# Editing a Minibinder Against MraZ

The target was MraZ, a transcriptional regulator from Rhodothermales bacteria; the sequence used may represent one domain. The binding site spanned several helices and a neighbouring loop, mixing nonpolar patches with charged side chains.

Target sequence: MAGFKGQAENTIDGKGRLPVPAKMRRELTPDAKSTFVATRGVEQCILLYPLDEWEVIEERIREKNQFVTANRGFVRTLLRWADELTLDAQGRIALPKPLLKFAGLEPGQKVSVLGIMDRLEVWNTETLDAHEDDQEESYESLAERVMGEDGI

Starting binder, 81 residues: DEDDDELSEEQREFLDAMEERLEELEADPDLITDADFDRYDRFNELAVENGYGARNRRWRRLHRRFAAVFDAFWRGFLRDR

Computed backbone of the complex, before any changes:
């Protein structure tokens, strides 16, 4: 499956399209069919799951007891925002306006794309920088991204 | 705390209520309900509307704490890697 890591900055174009970093596109398996499922994060970011990773999530949803209210709340949040986004010939995805608004993003803004193993996270760069300034989360998030790089 | 002084009374009351619920969920994540997800959606809407995501430390600290609680729940739906 995908093993995303690292960070890259990009800019959302006037039509709301995000260039996905080449190093991250190269981690897609053929089973992803050049497609991400975008949804909201718990934090103010957009999650991008390759289609094959999303299919694992869907199977887990089918296995969960939907009479437990927390499971229903999670599933509603995850599926309400979900949208399939296929890479175009230039390696871009068109982000839906509701997800851009949730993440505090507008066309023309700088974004940070983080690789987190089975998914990408798309952040407003200012929001991400503020979270990193808080130190505690920054160290945990950075260690996850960097220890595979610095240790070698 | 200095960051609380930048908030309106209404905003402080909202964050106080959010933090109170969060403390319950941190003590026992099995208490999470669908209402907690709706509550967190409203929290995020207000942050976007008021520009607090980058600018208010209390708001960011509550985000981290909610993220930690919901992350444990998310892992039950996602493969941990």

The binder met the site mainly through its second and third helices. Each mutant was made from, and compared with, the best design so far, called the current lead. Every structure and binding outcome was computed, and none was measured.

## 1. Asp38Asn

Binder Asp38, in helix 2, formed a salt bridge with target Arg76. Asp38Asn was best thought of as a neutral edit for predicted binding, and it was not kept. The amide hydrogen-bonded to the same arginine, suggesting that an uncharged partner sufficed.

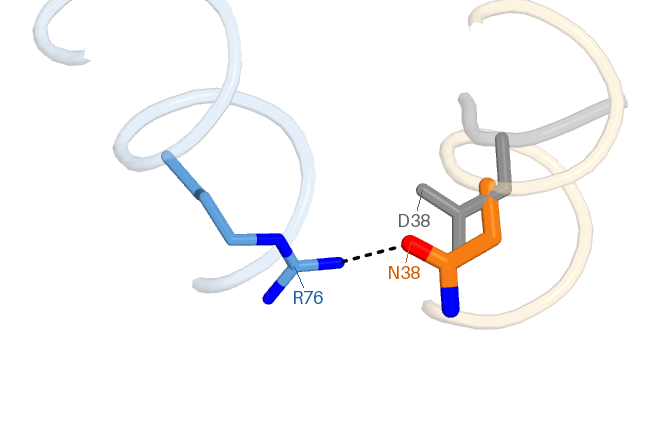
Asp38Asn beside target Arg76, with the old side chain gray, the new one orange and target residues blue. The close-ups each come from a single predicted structure, whose polar contacts are dashed; some don't hold up in repeat predictions, and the text doesn't count them.

## 2. Leu78Val

Binder Leu78, in helix 3, rested against target Tyr49 and Ile57, and its backbone hydrogen-bonded to target Arg60. From what the model said, Leu78Val likely had no effect on binding, so leucine stayed. The shorter valine retained only the backbone bond, implying that the lost packing contributed little.

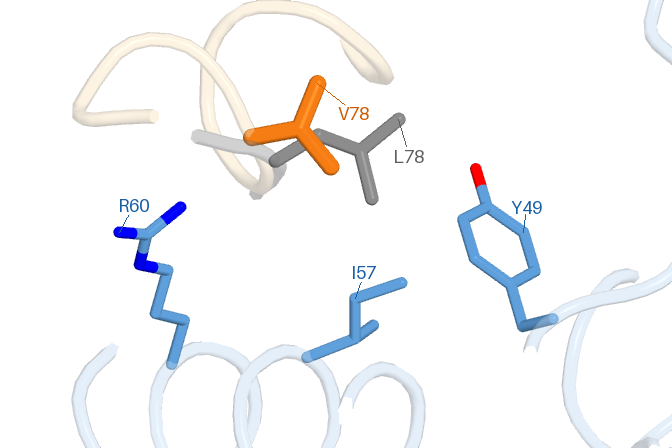
Leu78Val with target Tyr49, Ile57 and Arg60.

## 3. Arg75Val

Binder Arg75, in helix 3, only grazed target Arg60. Introducing Arg75Val left predicted affinity about the same, and the edit was set aside. Valine made no consistent target contact, as might be expected at a peripheral position.

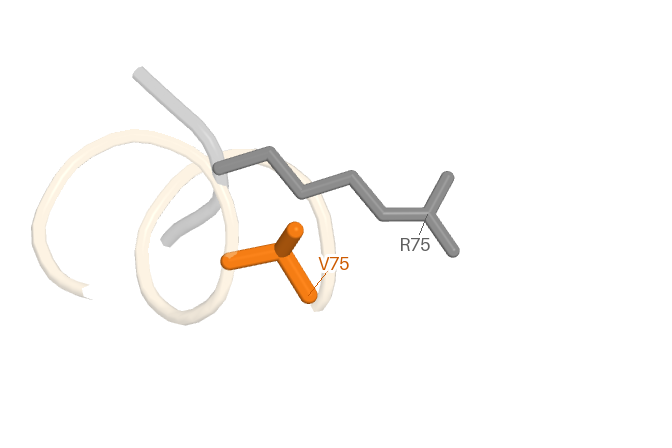
Arg75Val, with no target residue near enough to draw.

## 4. His63Gln

Binder His63, in helix 3, lay against target Gln44. The His63Gln change helped predicted binding, and this mutant became the current lead. Glutamine packed against target Glu43, while binder Asp34 gained a hydrogen bond to the backbone of target Gly73 and binder Arg57 paired with target Asp134. The flexible side chain may have let the helices settle more closely.

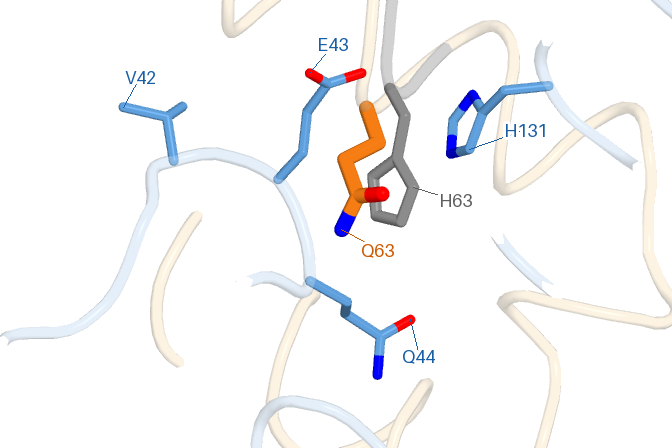
His63Gln with target Val42, Glu43, Gln44 and His131.

## 5. Gly53Asn + Arg57Lys + Gln63Arg

Binder Gly53, in a loop, skimmed target Gln44, Thr127 and Ala130. In helix 3, Arg57 formed salt bridges with target Asp134 and Glu137, and Gln63 touched target Glu43. When it came to these three edits, predicted binding got worse, and they were dropped. The model could not place the binder reliably, so no contacts were available to explain the loss or single out an edit.

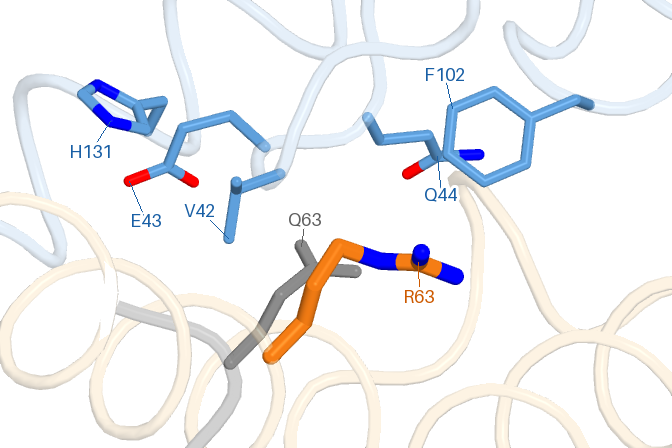
Gln63Arg with target Val42, Glu43, Gln44, Phe102 and His131.

## 6. Trp74Tyr

Binder Trp74, in helix 3, contacted target Ile57 and Phe74. With Trp74Tyr, the binder was predicted to hold the target about as firmly, and tryptophan remained. Tyrosine packed against target Val42 and Phe74 and hydrogen-bonded to that valine's backbone, although some contacts elsewhere disappeared. Either aromatic ring apparently suited this patch.

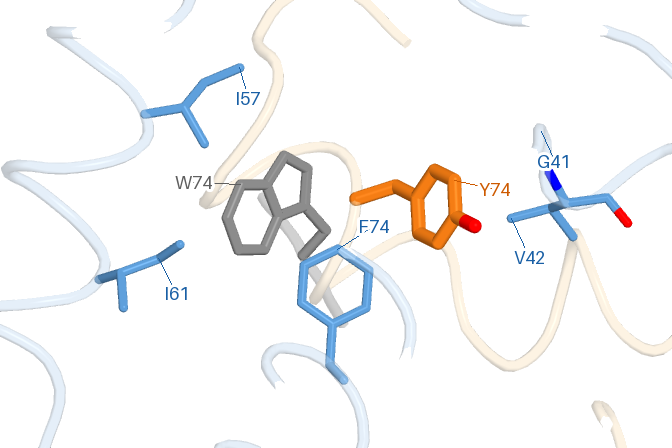
Trp74Tyr with target Gly41, Val42, Ile57, Ile61 and Phe74.

## 7. Asp34Glu + Asn44Ala + Phe66Leu

In helix 2, binder Asp34 contacted target Thr69, Arg72 and Gly73, and binder Asn44 leaned on target Phe102. Binder Phe66, in helix 3, brushed target Val42. The combination amounted to an upgrade in predicted binding and became the current lead.

The longer Glu34 formed salt bridges with both target Arg72 and Arg76. Leu66 settled against target Val42, whereas Ala44 made only faint contact. Binder Tyr40 also gained a hydrogen bond to the backbone of target Gly41. Closer packing may have helped, but no single edit could be credited.

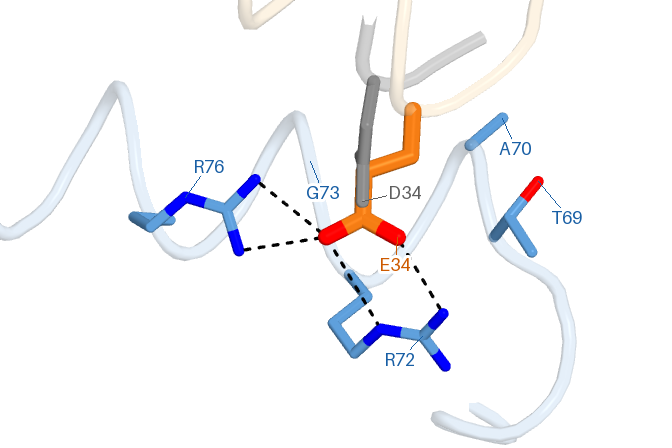
Asp34Glu with target Thr69, Ala70, Arg72, Gly73 and Arg76.

## 8. Gln63Met

Binder Gln63 now lay across target Glu43 and Gln44. According to the model, Gln63Met likely enhanced binding, and it was carried forward. Methionine touched the same residues, and binder Asp41 switched its salt bridge from target Arg80 to Arg76. A nonpolar side chain plausibly covered the carbon stems of target Glu43 and Gln44 without the cost of burying an amide.

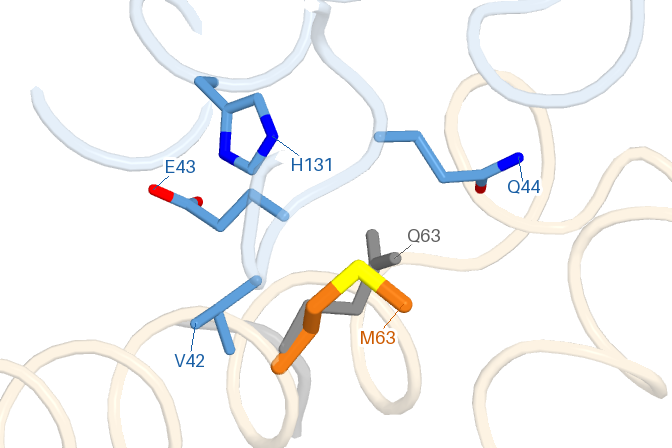
Gln63Met with target Val42, Glu43, Gln44 and His131.

## 9. Glu34Asp + Met63Gln + Phe73His

Binder Glu34 contacted target Thr69, Arg72 and Arg76, and Met63 covered target Glu43 and Gln44. Binder Phe73, in helix 3, sat against target Ala70, Asn71 and Phe74. Introducing the three edits lowered predicted affinity, so the current lead stood.

Asp34 no longer reached target Arg76, and Gln63 made only glancing contacts. His73 hydrogen-bonded to target Asn71 but left target Ala70 and Phe74. Reduced nonpolar packing was a plausible cause, consistent with the preceding mutant, though the edits' shares could not be separated.

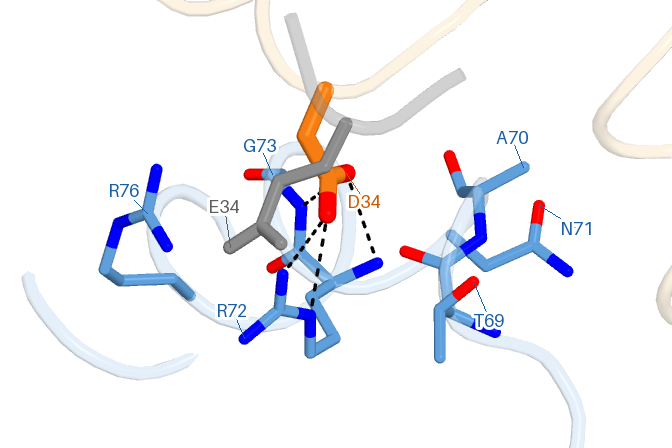
Glu34Asp with target Thr69, Ala70, Asn71, Arg72, Gly73 and Arg76.

## 10. Val48Ile

Binder Val48, in helix 2, nestled against target Lys101 and Phe102. The Val48Ile change hurt predicted binding and was discarded. Isoleucine kept both neighbours, but binder Asp41 traded target Arg76 for Arg80, and binder Arg57 lost its packing against target Asp134. The extra carbon may have nudged the binder, although the local contacts did not explain the loss.

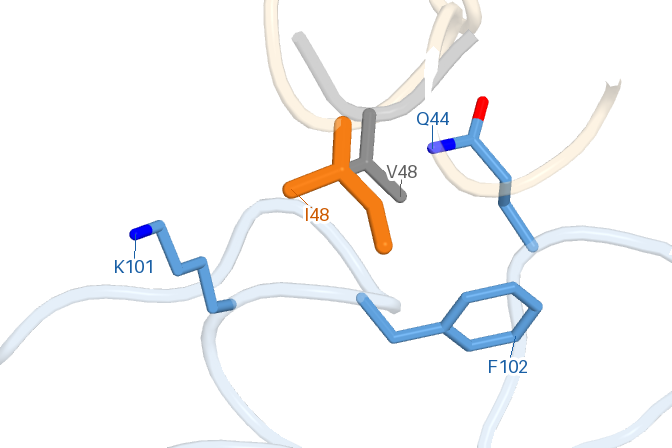
Val48Ile with target Gln44, Lys101 and Phe102.

## 11. Asp41Gly

Binder Asp41, in helix 2, formed a salt bridge with target Arg76. When it came to Asp41Gly, predicted binding got much worse, and aspartate was retained. Glycine scarcely reached target Arg40, and binder Met63 lost contact with target Gln44. The edit removed a negative charge facing several target arginines and introduced a poor helix former; either could have contributed.

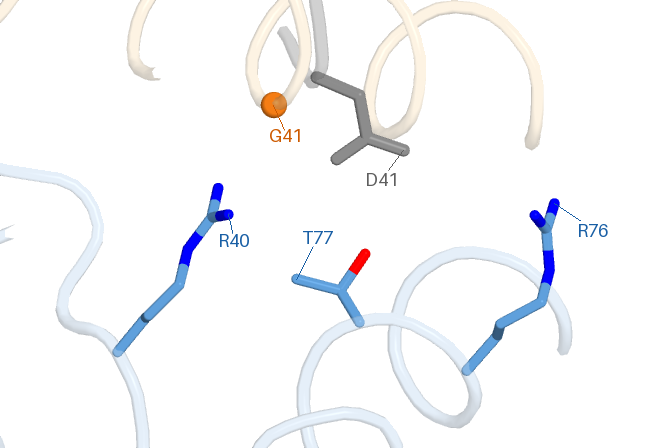
Asp41Gly with target Arg40, Arg76 and Thr77.

## 12. Phe37Arg

Binder Phe37, in helix 2, covered target Ala70, Gly73 and Phe74. With Phe37Arg, the modelled binder held the target far less firmly, and the edit was rejected. Arginine touched target Gly73, Phe74 and Thr77, while binder Tyr40 lost its bond to target Gly41 and binder Asp41 lost its salt bridge. A flat ring probably suited the surface exposed by the small target residues better than a positive charge near target Arg76.

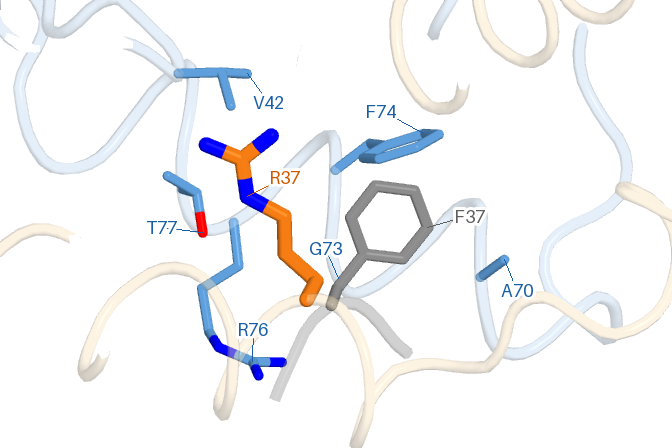
Phe37Arg with target Val42, Ala70, Gly73, Phe74, Arg76 and Thr77.

## 13. Ile32Lys + Ala44Leu + Ala54Gly

All three binder residues made only light contact: loop residue Ile32 with target Ala70, Ala44 with target Arg40 and Phe102, and loop residue Ala54 with target Thr127 and Ala130. The set proved a large downgrade in predicted binding and was not kept.

Leu44 packed against target Phe102, Lys32 had no lasting contact, and Gly54 remained marginal. Binder Glu34, Tyr40 and Asp41 lost contacts with target Thr69, Gly41 and Arg76, respectively. Helix 2 may have shifted, but the responsible edit was not isolated.

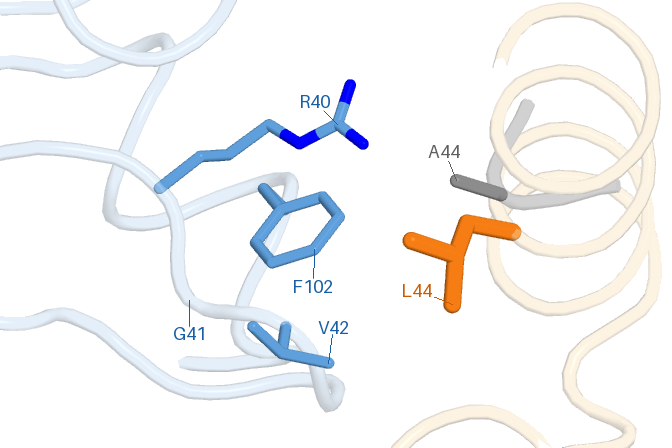
Ala44Leu with target Arg40, Gly41, Val42 and Phe102.

## 14. Met63Phe

Binder Met63 rested on target Glu43 and Gln44. From what the model said, Met63Phe likely enhanced binding, and this mutant became the current lead. The ring kept both contacts and also reached target Val42. Since histidine, also a ring, had fared less well, the benefit probably came from broad nonpolar surface rather than ring shape alone.

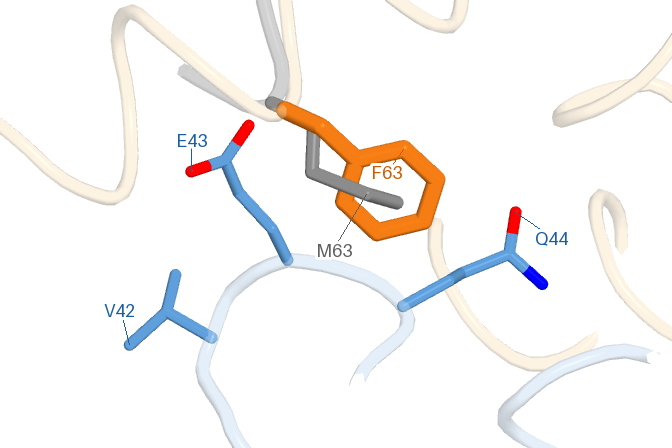
Met63Phe with target Val42, Glu43 and Gln44.

## 15. Ala54Arg

Binder Ala54 had no persistent target contact in the current lead. Introducing Ala54Arg kept predicted affinity about level, so alanine stayed. Arginine only grazed target Glu126, Thr127 and Ala130, and the nearby opposite charge produced no salt bridge.

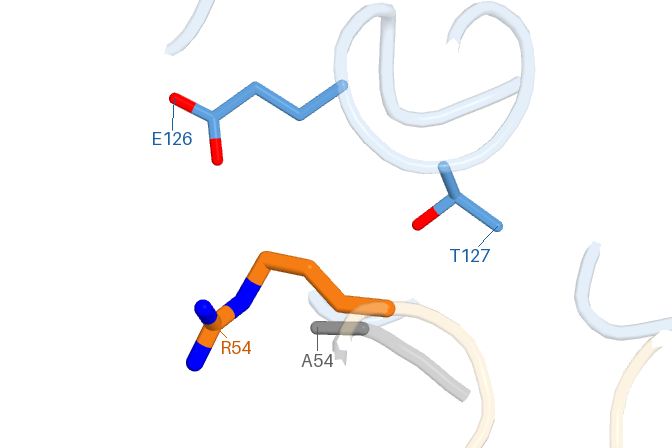
Ala54Arg with target Glu126 and Thr127.

## 16. Asp80Ser

Binder Asp80, in the C-terminal tail, made no regular contact with the target. The Asp80Ser change was neutral for predicted binding and was not adopted. Serine hydrogen-bonded to target Lys64 through both backbone and side chain. Such bonds at a presumably exposed end may merely have replaced bonds to water.

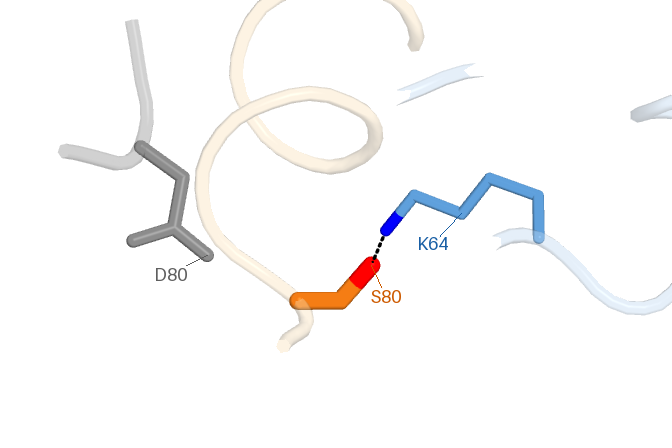
Asp80Ser with target Lys64, the old binder superimposed on the new pose.

## 17. Glu34Gln

Binder Glu34 packed against target Thr69 and formed salt bridges with target Arg72 and Arg76. As for Glu34Gln, predicted binding stayed about where it was, and glutamate remained. Glutamine kept the packing but lost both salt bridges, suggesting that those charge pairs alone did not explain the gain from mutant 7.

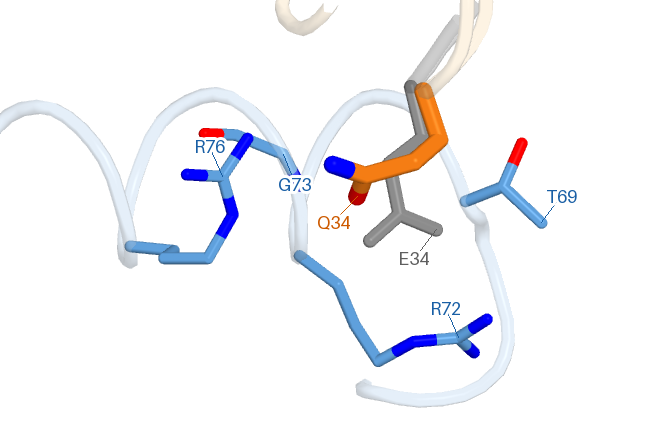
Glu34Gln with target Thr69, Arg72, Gly73 and Arg76.

## The resulting design

Mutant 14 was the best overall, carrying Asp34Glu + Asn44Ala + His63Phe + Phe66Leu. Its interface was modelled with confidence, and its predicted binding was far better than that of the starting binder.

Final binder: DEDDDELSEEQREFLDAMEERLEELEADPDLITEADFDRYDRFAELAVENGYGARNRRWRRLFRRLAAVFDAFWRGFLRDR

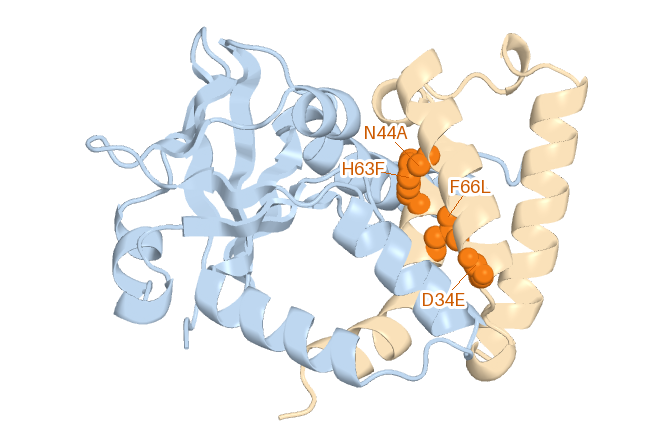
The final complex, with the target pale blue, the binder pale orange and the side chains that differ from the start shown as orange spheres.

## What the target wanted

The predictions favoured nonpolar coverage of two patches. Binder Phe37, Phe73, Trp74 and Phe77 gathered around target Phe74 and its helix, with tyrosine also tolerated at binder position 74. Binder Tyr40, Phe63, Ala67 and Phe70 covered the target loop around Val42. Binder position 63 did best with a large hydrophobic side chain, while position 48 preferred valine to isoleucine.

Charge mattered unevenly. The predictions favoured keeping binder Asp41, although its partner varied and it had no steady contact in the final model. Binder positions 34 and 38 each accepted an amide. Binder Arg57, Arg60 and Arg64 paired with target Glu137, Asp134 and Glu43, respectively, but were never tested individually.

The edits to avoid, by these predictions, were arginine at binder position 37, glycine at 41 and extra bulk at 48, along with the combinations in mutants 5, 9 and 13. Single edits at peripheral binder positions 54, 75, 78 and 80 offered no predicted gain, even when they added hydrogen bonds.